User: What surface does this nanobody cover on its target, a STAS domain-containing protein from Planctomycetaceae?

Target: MIQMTNNTKSIELTHQNGITILTPMGDTLSYRDIDVQREGMDINQQLKTAGTQVIIVDMSRSNYFGSLMIGVINSFGQTVKQRNGQMFLCGASDEMQSVLKIMKLESLWPHFPKLADALKVAKAWKADPK

Starting nanobody: QVQLQESGGGLVQPGGSLRLSCAASGYISGVRLSNWVRQAPGEGREWVSGIRASDGDTYYADSVKGRFTIARDNVKNTLYLLMDSLKSDDTAVYYCARVARQPGGGGYKWYWGQGTQVTVSS

The two are predicted to dock like this:
């Protein structure tokens, strides 16, 4: 068994309506930096292998996002961006929404409070006119 | 830098109608999706509606479907939101947002307007 990729302990990867959803989980006090970095690299590799262009990061399952986790989330956005894709954010607490605004990430990765709204925007984005 | 400016907000009674407009200060090439988003006091932003540039297909949040209509005028580069059967729950600042492809593989940029207040109150 290759180490740790079968259980994305800090970040869960799921699919809904053909859209990849990444859900950071739990209390960041329980995470080591190297484990978060490793999970981020594994997820980015999965996104590249699948050719994923549209993702949603659901921030509703953790109230705290340190700079390392924000950097990892941003790296997911950069991975899909290089394939002319888009990352959407959802479910961020009021505090985290303020952090995203201060870091000016909303112009790259727009945030919507509900996953349902992010899914609808992502569907409108993804639909191929052909 | 191109700026978006909303107009048409105001105070209206329940059941009333409003038309919002969003004008751009300049040309934005490569627009993929144009959107209306709203934010009620004490809440996060809620996506309301979108129109896809390539085919004009329209998308609506369930909360506004059947009451709101998104439209565009490609000649004037203007986005509209026609709001009918307004309810108190529609009270919010309404923002237009456009996402456009940047040249040279730089991905997409989201342009946000400054917002216009809609208040539905009896």
């Amino acid at each position: 068994m290759i180490q740790m990729t079968n259980n994305t302990k800090s970040i869960e990867l799921t699919h809904q309506n053909g859209i990849t959803i990444l859900t950071p989980m739990g209390d960041t006090l329980s995470y080591r930096d190297i484990d978060v970095q490793r999970e981020g690299m594994d997820i980015n590799q999965q996104l590249k292998t699948a050719g994923t262009q549209v993702i949603i990061v659901d921030m509703s399952r953790s109230n705290y996002f340190g700079s390392l986790m924000i950097g990892v989330i941003n790296s997911f956005g950069q991975t899909v961006k290089q394939r002319n894709g888009q990352m959407f954010l959802c479910g961020a607490s009021d505090e985290m929404q303020s952090v995203l605004k201060i870091m000016k990430l909303e112009s790259l990765w727009p945030h919507f409070p509900k996953l349902a709204d992010a899914l609808k925007v992502a569907k409108a984005w993804k639909a191929d006119p052909k | 830098q191109v700026q978006l400016q909303e107009s048409g907000g105001g105070l209206v009674q329940p059941g009333g109608s409003l038309r919002l407009s969003c004008a751009a200060s300049g040309y934005i090439s490569g627009v993929r999706l144009s959107n209306w988003v709203r934010q009620a006091p004490g809440e996060g932003r809620e996506w309301v509606s979108g129109i896809r540039a390539s085919d004009g297909d329209t998308y609506y949040a369930d909360s506004v479907k059947g009451r709101f209509t998104i439209a565009r005028d490609n000649v004037k580069n203007t986005l509209y939101l026609l709001m009918d059967s307004l309810k108190s729950d529609d009270t919010a600042v309404y923002y237009c947002a456009r996402v456009a492809r940047q040249p040279g593989g730089g991905g997409y940029k989201w342009y946000w307007g400054q917002g216009t207040q809609v208040t539905v109150s009896s």

Model: It covers a helix near the target's C-terminus, including Val121, Ala124 and Trp125, plus strand residues Gln86 and Phe88 and nearby loops and helices. All structures and changes in binding here are computed, not measured. Numbering runs sequentially along each chain, without an antibody scheme. Each variant is compared with its parent, the best design so far.

User: Is the L33R, R52S variant an upgrade or a downgrade?

Model: A large predicted downgrade. In the parent, CDR1's Leu33 rests against target Ala124, while CDR2's Arg52 hydrogen-bonds to that alanine's backbone and touches target Ala127. The variant cannot be placed reliably, so its contacts are unknown, and neither swap can be blamed alone.

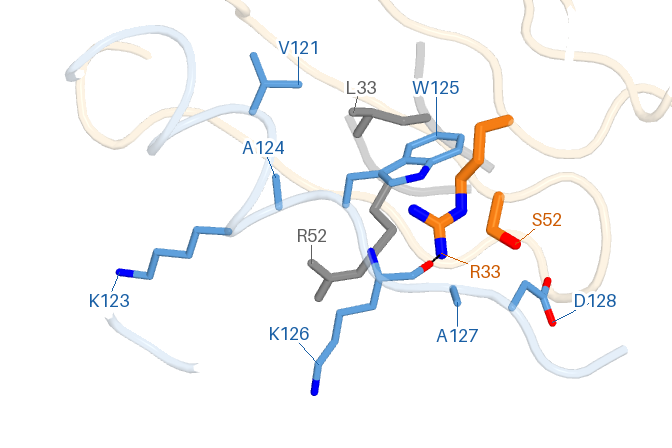
L33R and R52S near target Ala124 and Ala127, with old side chains gray, new ones orange and target residues blue. The close-ups each come from a single predicted structure, whose polar contacts are dashed; the text follows the consensus of the predictions, so the two can differ.

User: Does G106P disrupt association with the target?

Model: No, it is predicted to promote association, and this variant becomes the parent. Gly106 in CDR3 only grazes target Lys81. Proline lies against target Gln82, and the backbone of binder Gly107 gains a hydrogen bond to target Asn84. The ring may both add contact surface and steady a glycine-rich loop.

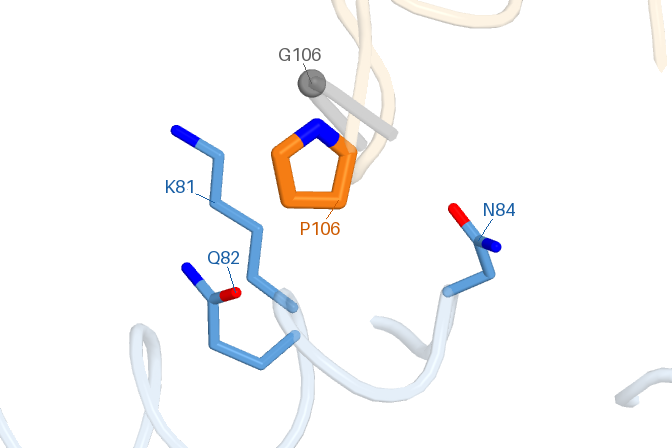
G106P beside target Lys81, Gln82 and Asn84.

User: Is the R32Y variant going to bind worse?

Model: Yes, far worse, by prediction. Arg32 in CDR1 leans on target Trp125 and hydrogen-bonds to the backbones of Trp125 and Lys126. Tyrosine keeps the Trp125 contacts but drops the Lys126 bond. Binder Trp110 also gains contact with Trp125 while losing its packing and backbone bond with target Ser107, so the cost may extend beyond CDR1.

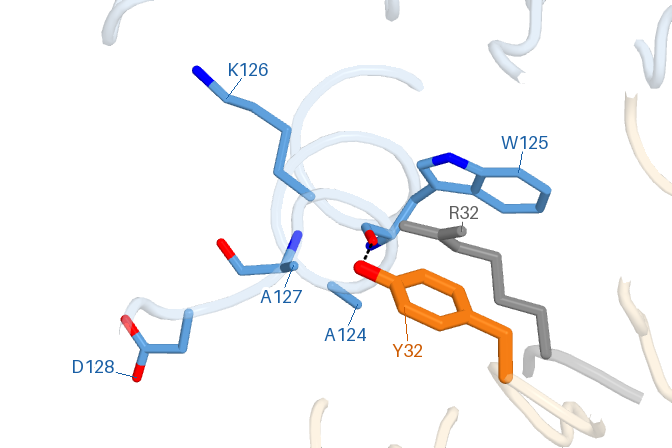
R32Y beside target Trp125 and Lys126.

User: Is it fair to say that G107S outperforms the parent?

Model: No, it is expected to underperform badly. Binder Gly107's backbone bond to target Asn84 gives way to serine contact with target Lys81, and binder Pro106 leaves target Gln82. New contacts with target Lys120 and Lys123 do not compensate. Glycine may allow a loop shape that serine resists.

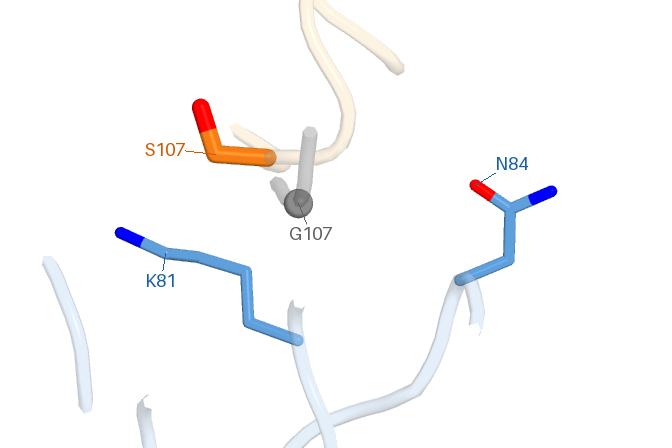
G107S with target Lys81 and Asn84.

User: In which direction do R32H and R101N push binding?

Model: Steeply downward in the prediction, with no dependable placement. Histidine is shorter than Arg32 and may miss the target backbone at Trp125 and Lys126. CDR3's Arg101 has no consistent target contact in the parent, but its swap could still contribute.

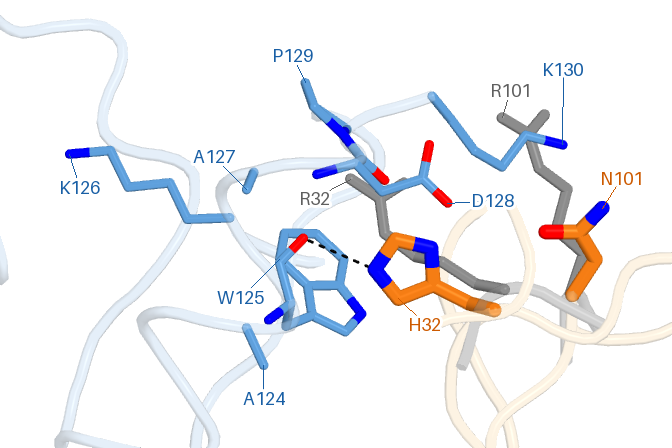
R32H and R101N, with target Trp125, Lys126 and Asp128.

User: Up, down or flat: binding after W110R?

Model: Predicted binding goes far down. CDR3's Trp110 sits against target Gln86, Phe88, Ser107 and Pro110, hydrogen-bonds to Gln86 and pairs backbones with Ser107. The variant's position is uncertain, but a flexible, charged arginine probably replaces the broad ring poorly on this partly nonpolar patch.

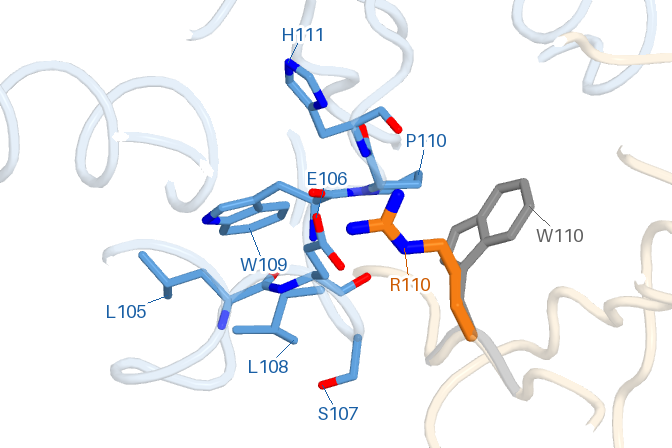
W110R laid onto the parent's pose, near target Ser107 and Pro110.

User: Is R32F an upgrade or a downgrade for binding?

Model: A large downgrade, as modelled. Phenylalanine touches target Trp125 and Asp128, but its ring cannot supply arginine's hydrogen bonds to the target backbone. Binder Trp110 again loses its hold on target Ser107, along with its packing against target Gln86.

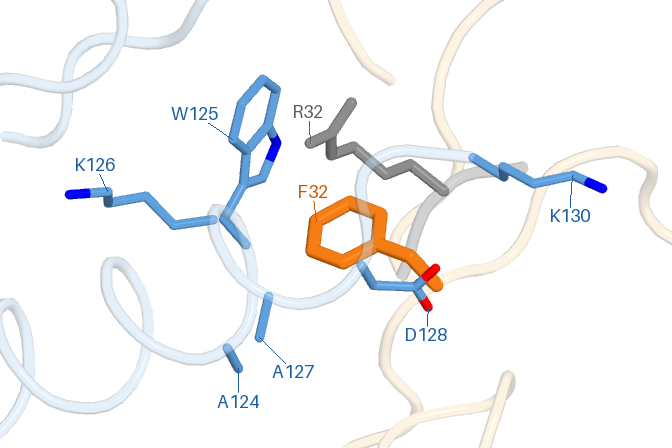
R32F beside target Trp125, Lys126 and Asp128.

User: Does R32V disrupt association?

Model: Yes, severe disruption is predicted, and no trustworthy bound arrangement emerges. Short, nonpolar valine presumably lacks the reach and hydrogen-bond donors that arginine uses at the end of the target helix.

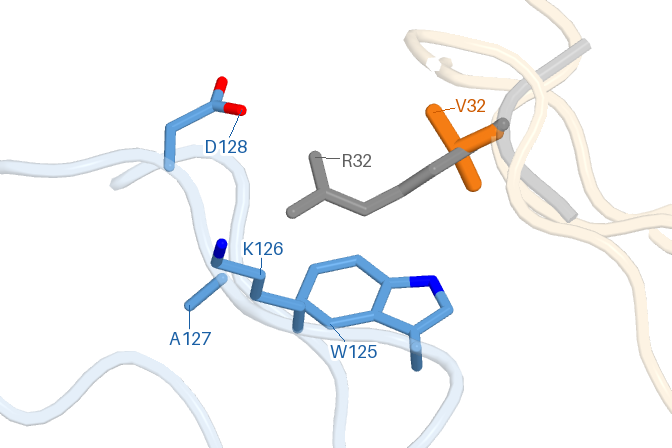
R32V overlaid on the parent's pose, near target Trp125 and Lys126.

User: Will the L33Q, P106T variant bind worse?

Model: Yes, it is expected to bind much worse. Leu33 nestles against target Ala124 and Trp125, which glutamine hardly reaches. Threonine trades proline's contact with target Gln82 for a hydrogen bond to the backbone of target Lys81. Lost nonpolar packing at either site could be responsible.

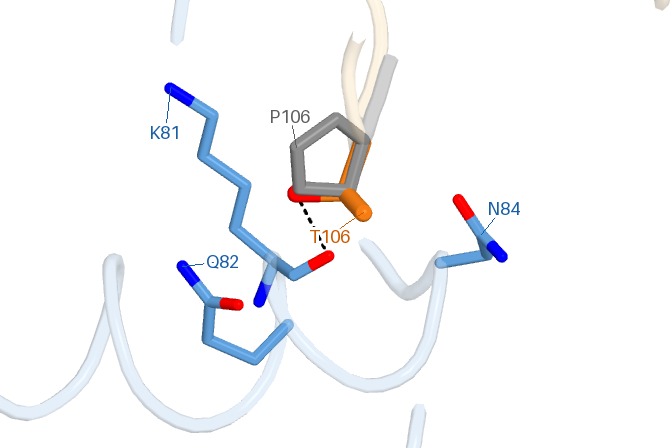
P106T beside target Lys81, Gln82 and Asn84.

User: Which way does R32L push binding?

Model: Sharply downward, by prediction. Leucine is longer than valine but equally unable to make arginine's side-chain hydrogen bonds. Its contacts cannot be assigned, though the result suggests that nonpolar bulk beside target Trp125 is insufficient here.

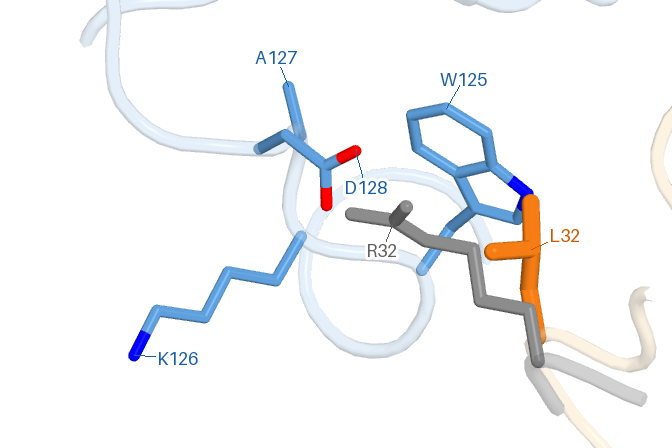
R32L laid onto the parent's pose, near target Trp125 and Asp128.

User: Up, down or flat after L33I with R52Y?

Model: Far down in the prediction. In this parent, Leu33 contacts target Ala124 and Trp125, while Arg52 only brushes target Ala124 and Lys126. The variant has no reliable placement, so contacts cannot explain the loss or divide it between the swaps.

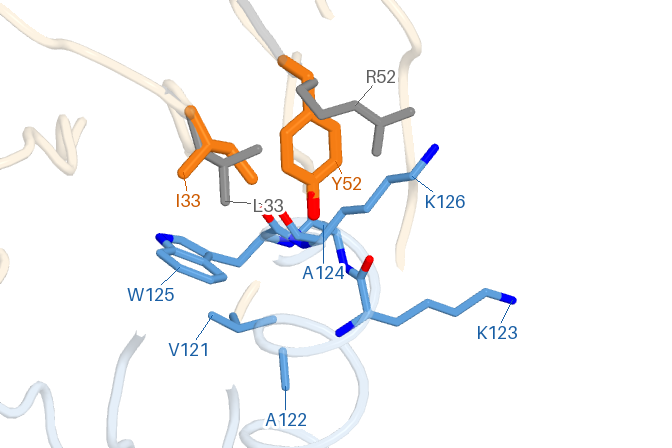
L33I and R52Y overlaid on the parent's pose, near target Ala124, Trp125 and Lys126.

User: Is L33I alone an upgrade or a downgrade?

Model: A predicted downgrade, though milder than with R52Y included. Isoleucine keeps leucine's contacts with target Ala124 and Trp125, but binder Trp110 loses its packing and backbone bond with target Ser107. Branching closer to the backbone may shift how the nanobody sits.

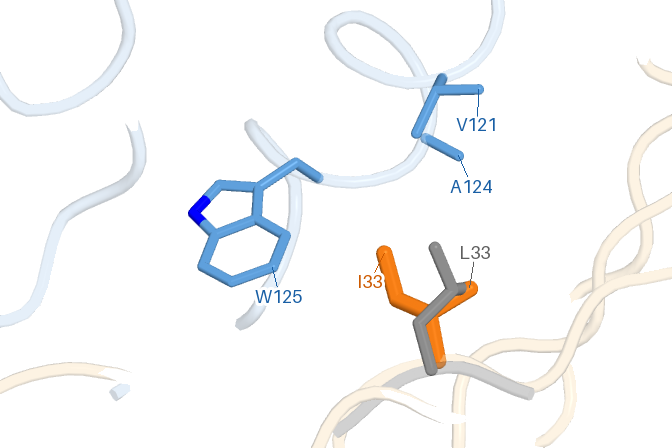
L33I facing target Val121, Ala124 and Trp125.

User: Does L33S disrupt association?

Model: Yes, the modelled association is strongly disrupted. Serine makes no lasting contact where leucine meets target Ala124 and Trp125, and binder Trp110 stops packing against target Ser107. Serine is probably too small and polar for this hydrophobic helix face.

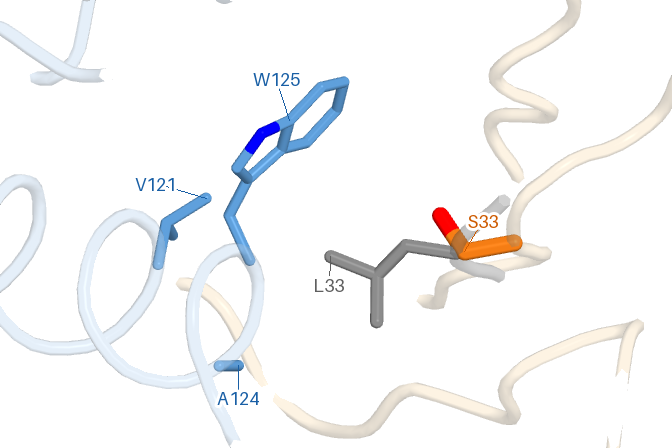
L33S facing target Val121, Ala124 and Trp125.

User: Is V99A going to bind worse?

Model: No, it is predicted to bind far better, and it joins G106P in the parent. Both valine and alanine at this CDR3 position touch target Trp125. With alanine, binder Trp110 also reaches Trp125, and binder Trp112 settles against target Glu106 and hydrogen-bonds to its backbone, although binder Tyr108 leaves target Asn84. The smaller side chain may let the nearby rings fit more closely.

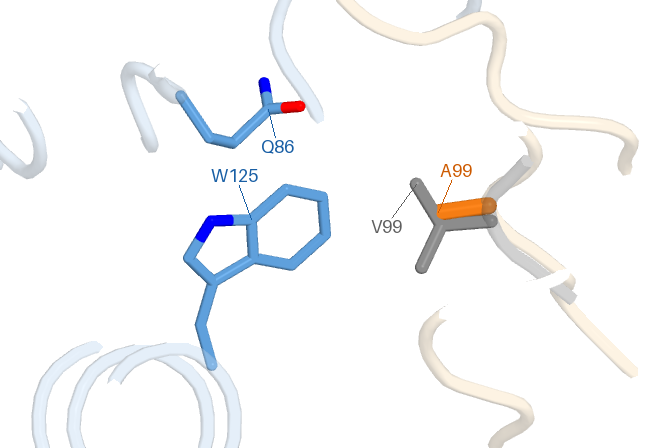
V99A with target Gln86 and Trp125.

User: Is it fair to say that L33W with K109N outperforms the parent?

Model: Yes, it does in the prediction, and both swaps carry forward. Leu33 touches only target Trp125 in the parent, whereas tryptophan spans Val121, Ala124 and Trp125. Binder Lys109 skims target Ser107, and asparagine skims both Ser107 and Leu108. Hydrogen bonds also appear from binder Tyr60's backbone to target Lys120 and from binder Gln102 to target Lys81. Broader coverage of the helix is a plausible cause, but neither swap is tested alone.

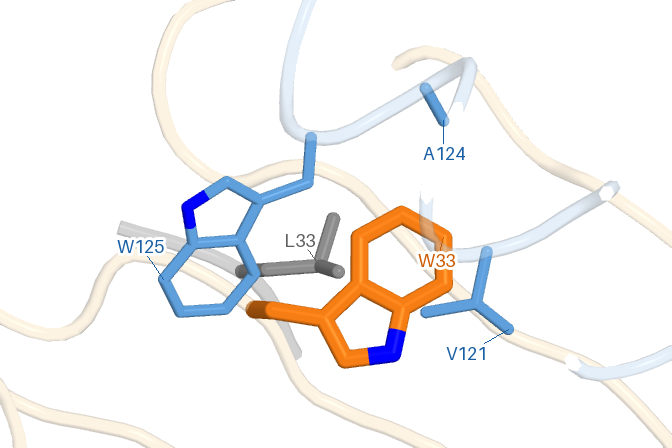
L33W facing target Val121, Ala124 and Trp125.

User: In which direction does Y108M move binding?

Model: Well downward, with a large predicted loss. CDR3's Tyr108 lies against target Trp125, and the methionine variant cannot be positioned with confidence. A flexible chain may be a poor substitute for a flat ring against that tryptophan.

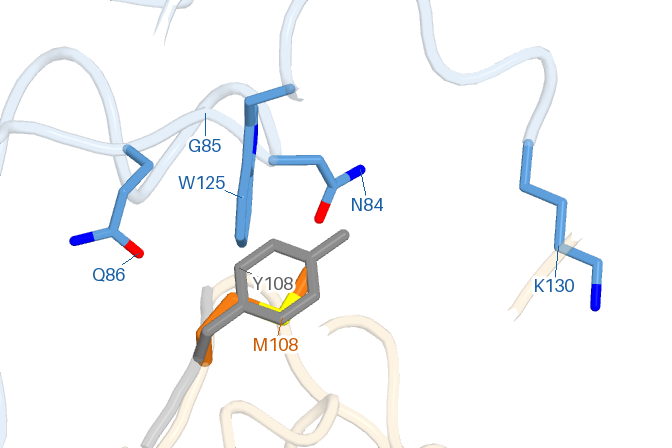
Y108M near target Asn84, Gln86 and Trp125.

User: Up, down or flat with W33Q and Y108T?

Model: Far down, as computed. Both new residues still touch target Trp125, but glutamine gives up target Val121 and Ala124. Also lost are binder Arg32's salt bridge to target Asp128, binder Val37's contact with target Phe112 and binder Tyr60's bond to target Lys120. Removing either aromatic ring could contribute.

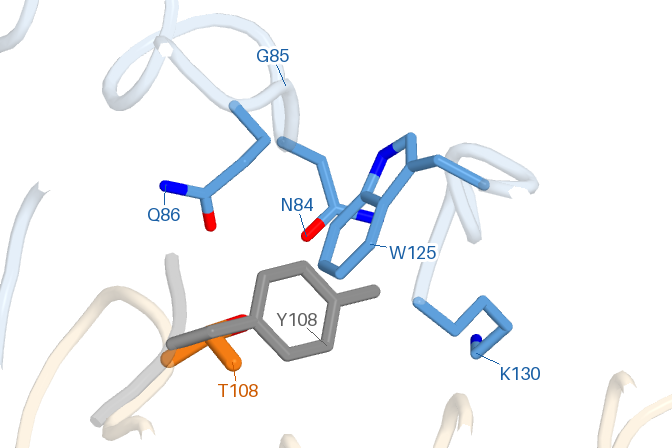
Y108T near target Asn84, Gln86 and Trp125.

User: Which design is best overall?

Model: The one carrying L33W, V99A, G106P and K109N, which is predicted to bind far better than the start and has a confidently modelled interface.

Its sequence: QVQLQESGGGLVQPGGSLRLSCAASGYISGVRWSNWVRQAPGEGREWVSGIRASDGDTYYADSVKGRFTIARDNVKNTLYLLMDSLKSDDTAVYYCARAARQPGGPGYNWYWGQGTQVTVSS

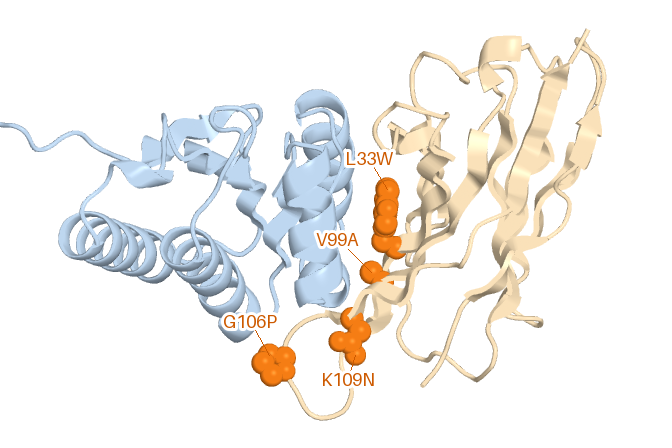
The final complex, with the target pale blue, the binder pale orange and side chains that differ from the start as orange spheres.

User: What does this target want from a binder?

Model: The predictions favor surrounding target Trp125 with binder aromatics at 33, 108 and 110, plus a small alanine at 99. Binder Trp110 also reaches across to target Gln86, Phe88 and Ser107. Position 33 appears to suit a large hydrophobic side chain, though tryptophan's gain is seen only alongside Asn109.

At binder position 32 they favor arginine, which in the final design bonds to the target backbone and pairs with target Asp128. Binder Pro106 and Gly107 hold CDR3 against target Lys81, Gln82 and Asn84. Binder Arg52 seems worth keeping, though it is never swapped alone, and the framework's Arg45 and Trp47 make contacts whose importance is untested.

The predictions argue against aromatic or aliphatic replacements at 32, small, polar or beta-branched residues at 33, serine at 107, and removing the rings at 108 or 110.